# Reading an Interface Swap by Swap: A Nanobody Against an Enoyl-CoA Hydratase/Isomerase Family Protein

The target is an enoyl-CoA hydratase/isomerase family protein from Conexibacter sp. W3-3-2.

Target sequence: MFRQVELHPLPVVAAVNGLTIAGGLELALACDFIVASSTARIADGHATYGLFPGAGGAVRLPRRIGTARAKLLLFTGQSRTAVEMEQWGLVDVVADPDALEADVQAICAEIAQRSPVGVRRMKQVVNDQESLPVDRGLRMELDACQIHLGTEDVAEGLAAFNDHRAPKFPGR

Starting nanobody, numbered sequentially from its first residue: QVQLQESGGGLVQAGGSLRLSCAASGSISSDYQLTWYRQAPGKQREWVATMYSSGKTRYASSVEGRFTLSRDNAKNTVYLQMNSLKPEDTAVYYCNLMDDYDDYWGQGTQVTVSS

In silico complex, binder last:
Amino acid sequence: MFRQVELHPLPVVAAVNGLTIAGGLELALACDFIVASSTARIADGHATYGLFPGAGGAVRLPRRIGTARAKLLLFTGQSRTAVEMEQWGLVDVVADPDALEADVQAICAEIAQRSPVGVRRMKQVVNDQESLPVDRGLRMELDACQIHLGTEDVAEGLAAFNDHRAPKFPGR
Amino acid sequence: QVQLQESGGGLVQAGGSLRLSCAASGSISSDYQLTWYRQAPGKQREWVATMYSSGKTRYASSVEGRFTLSRDNAKNTVYLQMNSLKPEDTAVYYCNLMDDYDDYWGQGTQVTVSS
Repeated sequence: MFRQVELHPLPVVAAVNGLTIAGGLELALACDFIVASSTARIADGHATYGLFPGAGGAVRLPRRIGTARAKLLLFTGQSRTAVEMEQWGLVDVVADPDALEADVQAICAEIAQRSPVGVRRMKQVVNDQESLPVDRGLRMELDACQIHLGTEDVAEGLAAFNDHRAPKFPGR
Repeated sequence: QVQLQESGGGLVQAGGSLRLSCAASGSISSDYQLTWYRQAPGKQREWVATMYSSGKTRYASSVEGRFTLSRDNAKNTVYLQMNSLKPEDTAVYYCNLMDDYDDYWGQGTQVTVSS
């Protein structure tokens, strides 16, 4: 279920390396961000055969690229290049085809060096604030911050800073 | 429903030039992109260059400055001009066409660069 990807406690990256349409796009939209090969093309494609995006395409696509561009893609079924989709805000990073896996792994390696509980909490706030007025979102953010300040990861981060070393977060 | 034919390969001395062609026929969308790949014996397939429907191009760092893509829309043909060829460019070169519905592959053309 694609909502399980969205609610996963860890970051989930979509790596797109070819023609990605329909359910494949809907899965990618449930991921936290999208890294695509420069040779990739992306479409919804349901309308071409009179089908309907039943796995979140009509809800999640406009949140990435705006309603007008989402309607254009949904109504026509046309594909667009990963380079165009980067300009529209769907694709977050474009990689050369032979570098796609390495570029994704480099991003994941950067994330893996961070506090796991901090990253998990950041993902929750970013996702949950979309259904809240700004003032309630900021209150939720502050509450999450207060909880995070009491973690062993924060204590390790401060110690590593004082010691001029890289932190090794215990994840608690 | 789309057929691709590569041509223009052959044997050439290091420093020489070749021009590869990829001619497309059949039911071709006006919004297609064409990519060249190459594969040397015992190696993984390697991306070489892409031409988007807009006419914009991208090149692998190993060939940038030496290889140039161009297109003849009347003939549905994309050309790869390969200059300053090196023995490392020896491979079978394949074209791939991707449109709204599918992607298609040609059978490949051999390029051999002798030292």

All structures and binding outcomes below are computed from modelled interfaces, not measured.

## 1. R58S

The grip of the R58S variant on the target was predicted to loosen greatly, so the starting design remained the parent sequence. Binder residue R58 lies in CDR2. In the parent it packed on the target's S38 and formed a salt bridge with the target's D96, both loop residues. The model could not place the S58 variant with confidence, so its new contacts cannot be read. A likely reason for the loss is that serine is short and uncharged, and cannot pair with the acidic D96 as arginine did.

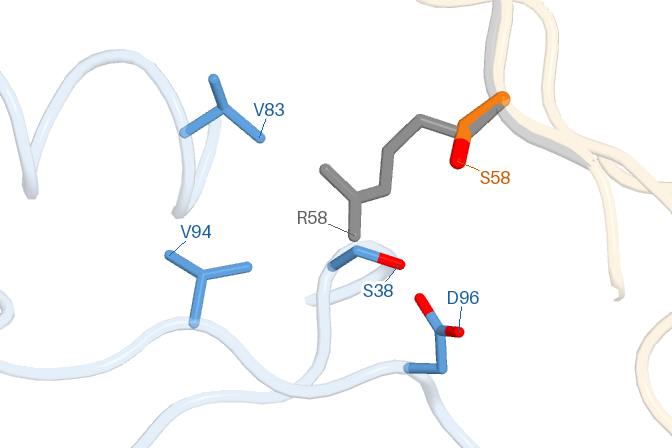
The R58S variant laid onto the parent's pose, with the old side chain in gray, the new one in orange and target residues S38, V83, V94 and D96 in blue. The close-ups each come from a single predicted structure, whose polar contacts are dashed; a bond that most other predictions lack is treated as absent in the text.

## 2. Y52K

This binder carrying Y52K was predicted to underperform the parent sequence by a wide margin, and the swap was dropped. Y52 is also in CDR2. Its side chain hydrogen-bonded to the backbone of the target's S38 and packed on the target's T81. With lysine there, the modelled pose was too uncertain to show what replaced those contacts. Lysine is long enough to reach out, but it is charged and has no aromatic ring, which probably suits this patch poorly.

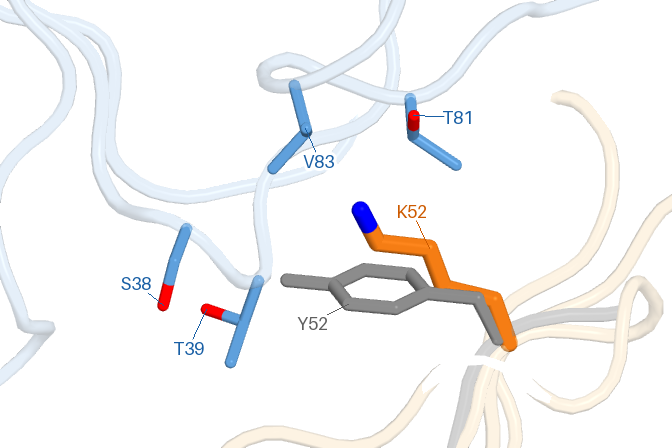
The Y52K variant laid onto the parent's pose, with target residues S38, T39, T81 and V83.

## 3. Q33M

With Q33M in place, the binder was predicted to bind the target far more tightly, and this variant became the new parent sequence. Residue 33 sits in CDR1. Q33 had hydrogen-bonded to the backbone of the target's T39 and to the target's R41, while also packing on R41. M33 gave up both hydrogen bonds and packed on T39 and R41 instead.

Other contacts shifted too. The backbones of binder residues D99 and D100 gained hydrogen bonds to the target's R41 and S79, respectively, while the binder's D31 came close to the target's E84, a pairing of like charges. The gain may reflect methionine's nonpolar side chain, which can pack without needing polar partners of its own.

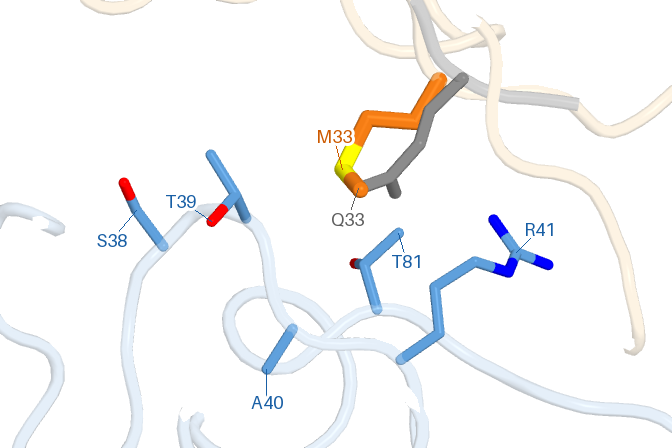
The Q33M swap in CDR1, with target residues S38, T39, A40, R41 and T81.

## 4. R58N

The grip of the R58N variant was predicted to loosen greatly, and the parent sequence, now carrying M33, was kept. R58 still packed on the target's S38 and held its salt bridge to the target's D96. Asparagine is polar but neutral, so it could not have kept that salt bridge. The model gave no trustworthy placement for this variant, and any contacts N58 might make remain unknown.

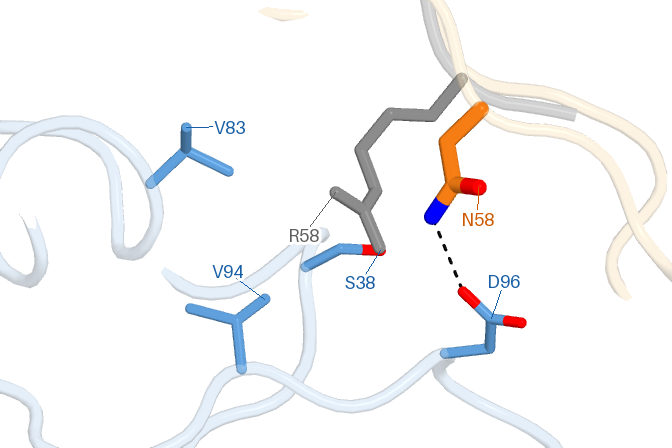
The R58N swap in CDR2, with target residues S38, V83, V94 and D96.

## 5. M33D

The binder carrying M33D was predicted to underperform the parent sequence, a plain loss, and M33 stayed. The new aspartate did find an opposite charge: D33 formed a salt bridge with the target's R41 and packed on it. It lost the packing on the target's T39, however, and the backbone hydrogen bonds from the binder's D99 to R41 and D100 to S79 disappeared. The close approach of like charges between the binder's D31 and the target's E84 went as well.

One added salt bridge evidently did not make up for the rest in the prediction. Taken with the Q33M result, this suggests that the spot favors a nonpolar side chain over a polar or charged one.

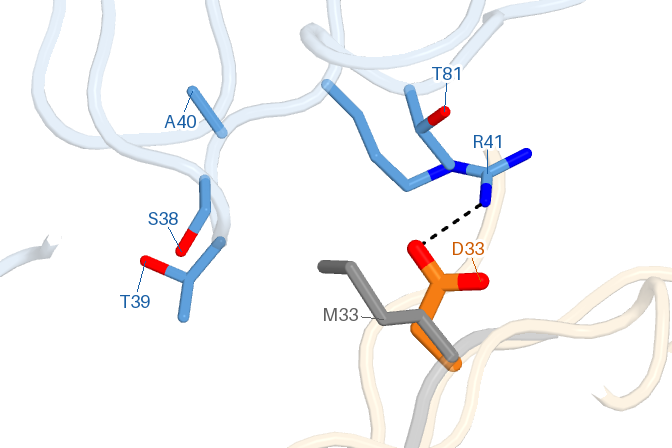
The M33D swap in CDR1, with target residues S38, T39, A40, R41 and T81.

## 6. Y52P

With Y52P in place, the binder was predicted to bind the target much more loosely, and the swap was not carried forward. In this parent, Y52 packed on the target's T81 and V83 and hydrogen-bonded through its side chain to the backbone of S38. P52 held no lasting contact with the target at all.

Neighbors on the binder rearranged: T50 packed on the target's T39, the S61 backbone hydrogen-bonded to the target's D98, and W47 exchanged its backbone hydrogen bond to D98 for packing on it. Y101 also lost its packing on the target's G45. Proline is small and has no side-chain hydrogen-bonding group, so it probably could not fill tyrosine's role.

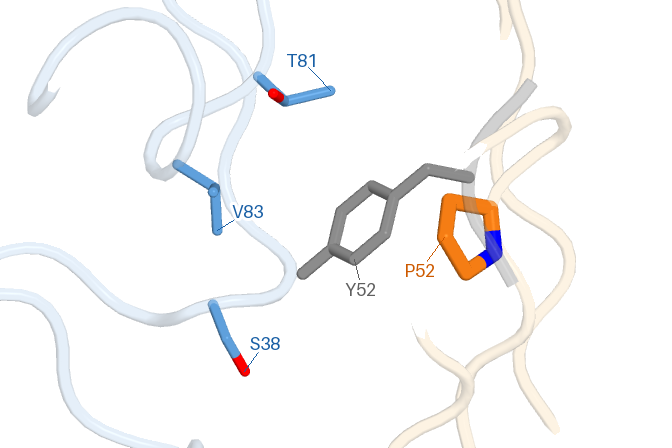
The Y52P swap in CDR2, with target residues S38, T81 and V83.

## 7. Y52G

The grip of the Y52G variant was predicted to loosen greatly, leaving the parent sequence unchanged. Glycine has no side chain to pack on the target's T81 and V83 or to hydrogen-bond to the S38 backbone, which is the likely source of the loss. The modelled complex was too uncertain to say what, if anything, took over.

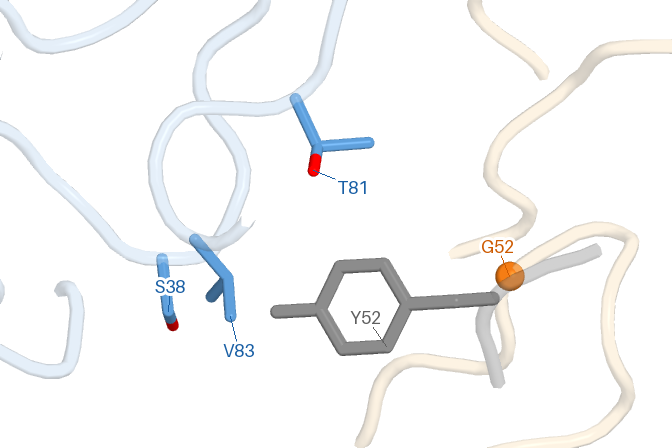
The Y52G swap in CDR2, with target residues S38, T81 and V83.

## 8. R58K

This binder carrying R58K was predicted to fall far short of the parent sequence, and R58 was retained. Here the positive charge was preserved and a pose could be read. K58 still packed on the target's S38, but the salt bridge to the target's D96 was gone. Farther away, the binder's Y101 lost its packing on the target's G45 and its hydrogen bond to the backbone of G77.

A positive charge alone was therefore not enough in the model. The missing salt bridge probably contributed, though the changes at Y101 may also have mattered.

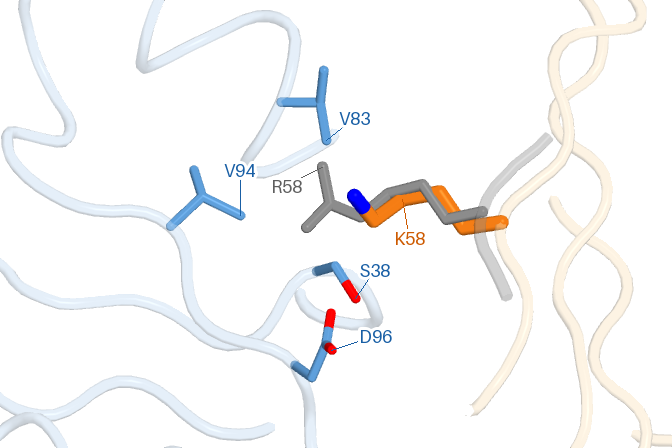
The R58K swap in the parent carrying M33, with target residues S38, V83, V94 and D96.

## 9. Y52I

With Y52I in place, the binder was predicted to bind much more loosely, and the parent sequence stood. Isoleucine is nonpolar and fairly bulky, so it might have been expected to pack on the target's T81 and V83. It cannot, however, replace the side-chain hydrogen bond to the S38 backbone. No dependable pose emerged, so whether I52 packed there is unknown.

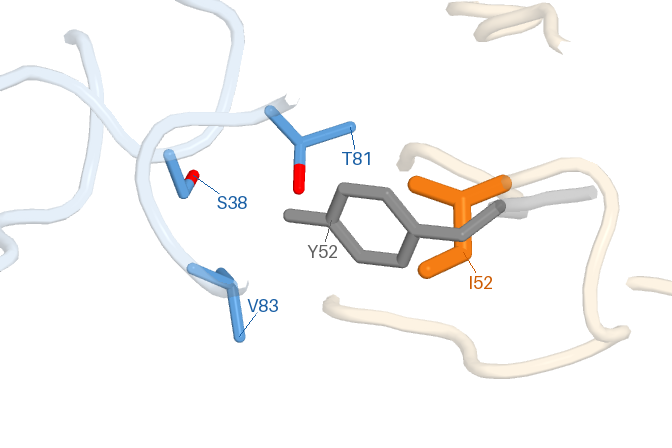
The Y52I swap in CDR2, with target residues S38, T81 and V83.

## 10. D99G

The grip of the D99G variant was predicted to neither tighten nor loosen appreciably, and the parent sequence was kept. D99, in CDR3, touched the target's R41 through a backbone hydrogen bond. G99 made the same bond, which may be why losing the side chain cost so little. Around it, the binder's M33 gained packing on the target's T81, while D100 lost a side-chain hydrogen bond to S79 and Y101 lost its packing on G45.

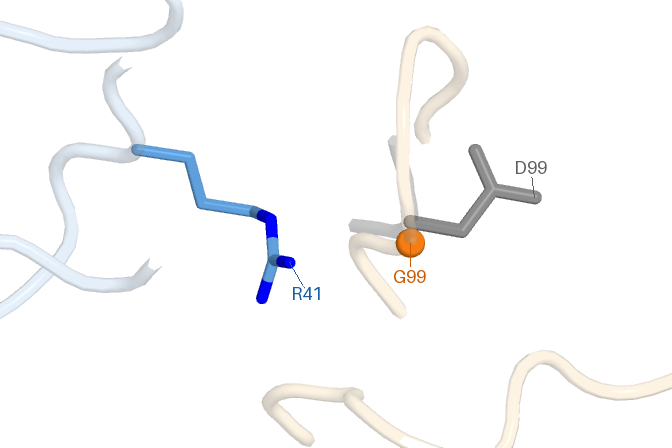
The D99G swap in CDR3, with target residue R41.

## 11. D100M

The binder carrying D100M was predicted to roughly match the parent sequence, so it did not replace it. D100, also in CDR3, had formed a salt bridge with the target's R41 and several hydrogen bonds with the target's S79. M100 lost the salt bridge and the side-chain hydrogen bonds, but its backbone still bonded to S79, and its side chain packed on the target's Q78.

Elsewhere, the binder's W47 traded its backbone hydrogen bond to D98 for packing on that residue, and Y101 lost its packing on G45 and its hydrogen bond to T48. The retained backbone bonding and new packing may have offset the losses.

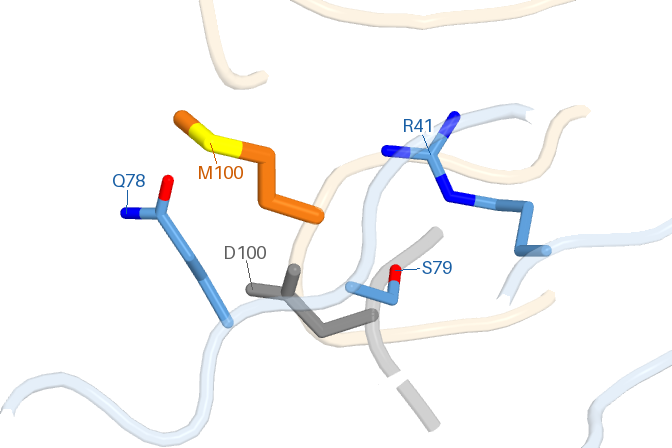
The D100M swap in CDR3, with target residues R41, Q78 and S79.

## 12. R58G

With R58G in place, the binder was predicted to bind the target far more loosely, and the swap was set aside. Glycine removed the whole side chain that had packed on the target's S38 and paired with D96. As with serine and asparagine, the model offered no reliable arrangement of the complex. The loss fits the idea that this position needs arginine's reach and charge.

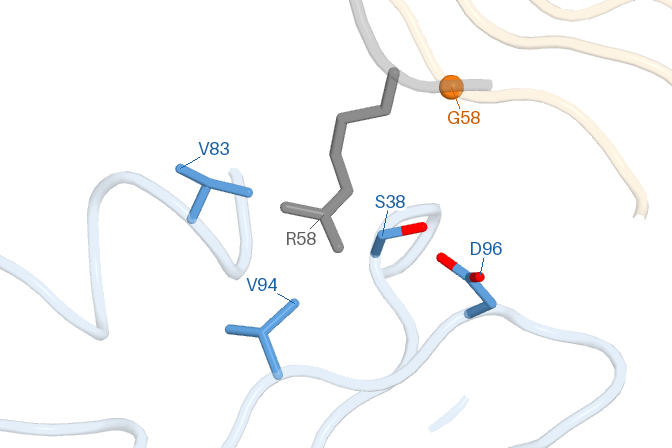
The R58G swap in CDR2, with target residues S38, V83, V94 and D96.

## 13. D99E

The grip of the D99E variant was predicted to tighten, a plain gain, and it became the new parent sequence, carrying M33 and E99 together. The contacts do not explain why. Glutamate keeps the negative charge on a slightly longer side chain, yet E99 only grazed the target's R41, and the former backbone hydrogen bond was no longer seen. The binder's D100 also lost a side-chain hydrogen bond to S79, and Y101 its packing on G45.

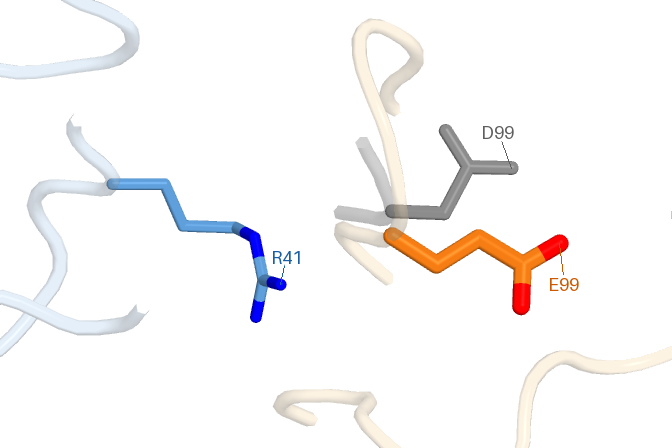
The D99E swap in CDR3, with target residue R41.

## 14. Y52T

This binder carrying Y52T was predicted to underperform the parent sequence by a wide margin, and Y52 stayed. Threonine has a hydroxyl group, as tyrosine does, but is much smaller and lacks the ring. That probably left too little to pack on the target's T81 and V83, although the pose was too poorly defined to confirm it.

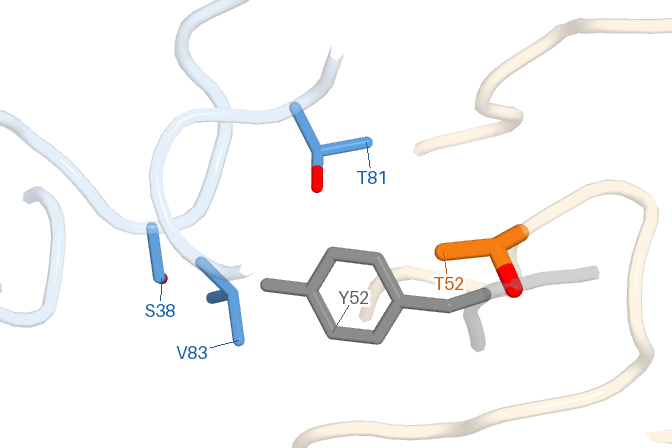
The Y52T swap in CDR2, with target residues S38, T81 and V83.

## 15. Y101L

With Y101L in place, the binder was predicted to bind more loosely, a plain loss, and the parent sequence was kept. Y101, in CDR3, packed on the target's I21, T48, Y49, G77 and S79, and its side chain hydrogen-bonded to T48 and to the backbone of G77. L101 packed only on L19 and I21.

Nearby, the binder's D100 gained a side-chain hydrogen bond to the S79 backbone, D31 lost its backbone hydrogen bond to R41, and E46 came near the like-charged D98. Leucine is nonpolar but cannot hydrogen-bond through its side chain, so it likely replaced only part of what tyrosine did.

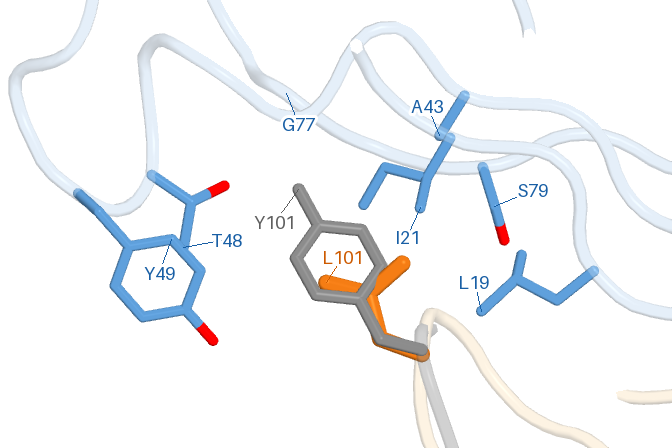
The Y101L swap in CDR3, with target residues L19, I21, A43, T48, Y49, G77 and S79.

## 16. R58K

The grip of this R58K variant, now tested beside M33 and E99, was predicted to loosen, though less severely than in the earlier parent. The parent sequence was kept. K58 again packed on the target's S38 and again lacked the salt bridge to D96. This time no other contact changes were noted, which strengthens the inference that the lost salt bridge matters.

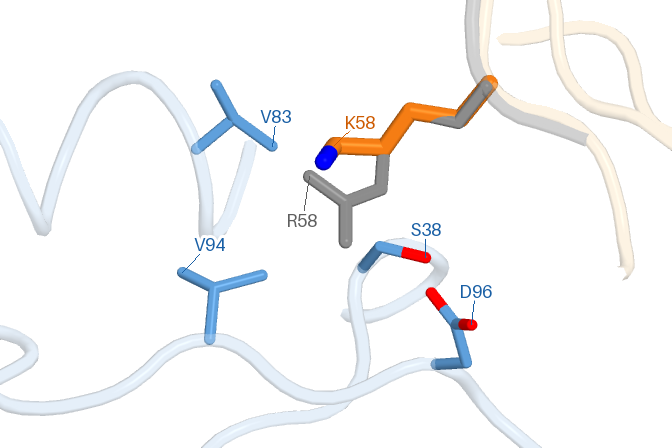
The R58K swap in the parent carrying M33 and E99, with target residues S38, V83, V94 and D96.

## 17. Y52A

The binder carrying Y52A was predicted to perform far worse than the parent sequence, and the swap was rejected. Alanine's small side chain can neither supply the hydrogen bond to the S38 backbone nor cover the target's T81 and V83 as tyrosine did. The model could not settle on a pose that would show more.

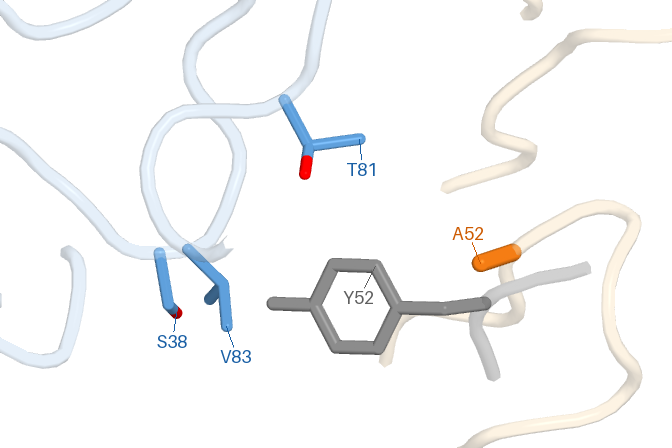
The Y52A swap in CDR2, with target residues S38, T81 and V83.

## 18. Y52L

With Y52L in place, the binder was predicted to bind the target much more loosely, and the parent sequence remained. Leucine, like isoleucine, offers nonpolar bulk without a hydrogen-bonding group or an aromatic ring. Bulk of that kind was apparently not enough, although the lack of a confident pose hides the details.

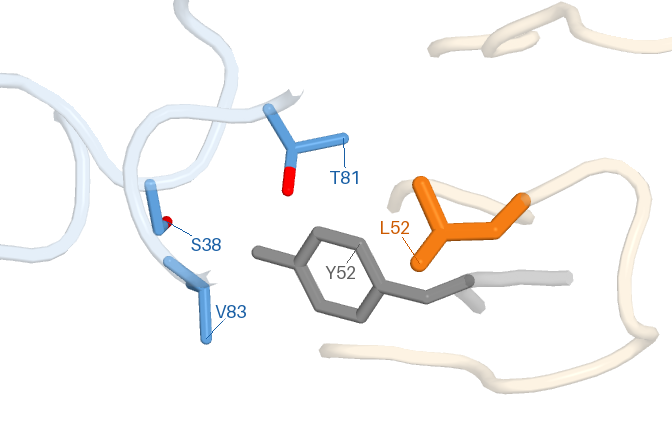
The Y52L swap in CDR2, with target residues S38, T81 and V83.

## The final design

The best design overall was the parent carrying Q33M+D99E, predicted to bind far better than the starting nanobody.

Final nanobody: QVQLQESGGGLVQAGGSLRLSCAASGSISSDYMLTWYRQAPGKQREWVATMYSSGKTRYASSVEGRFTLSRDNAKNTVYLQMNSLKPEDTAVYYCNLMEDYDDYWGQGTQVTVSS

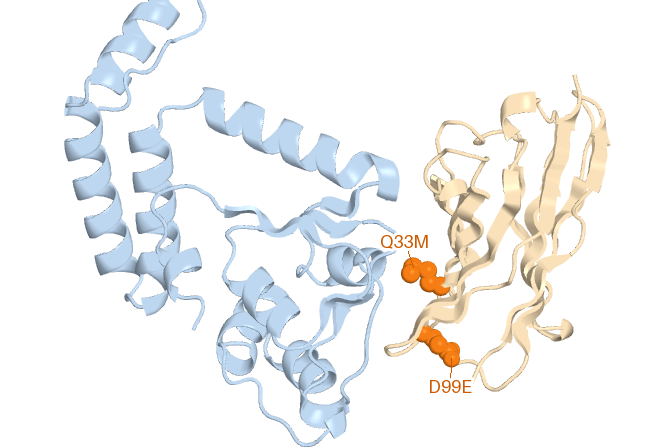
The whole final complex, with the target in pale blue, the binder in pale orange and the side chains that differ from the start, M33 and E99, as orange spheres.

## What this target wants from a binder

The predictions favor a binder that keeps two CDR2 anchors. At position 52 they favor tyrosine, which both packs on the target's T81 and V83 and hydrogen-bonds to the S38 backbone. Charged, small and nonpolar aliphatic replacements all fared far worse, but no other aromatic residue was tried. At position 58 they favor arginine, which pairs with the target's D96 and packs on S38. Small or neutral residues are best avoided, and lysine was a poor substitute in both backgrounds.

In CDR1, position 33 favors a nonpolar side chain such as methionine against the target's T39 and R41. Glutamine and aspartate both ranked lower there, despite their polar contacts with R41.

CDR3 was more mixed. Position 101 favors tyrosine, which combines broad packing with hydrogen bonds to T48 and the G77 backbone; leucine was the only alternative tested. Position 99 tolerated glycine and improved with glutamate, for reasons the contacts leave open. Position 100 accepted methionine at little predicted cost, so its acidic side chain may not be essential.

The binder's D31, W47 and M98 also touch the target in the final model, but none was varied, so their importance remains untested.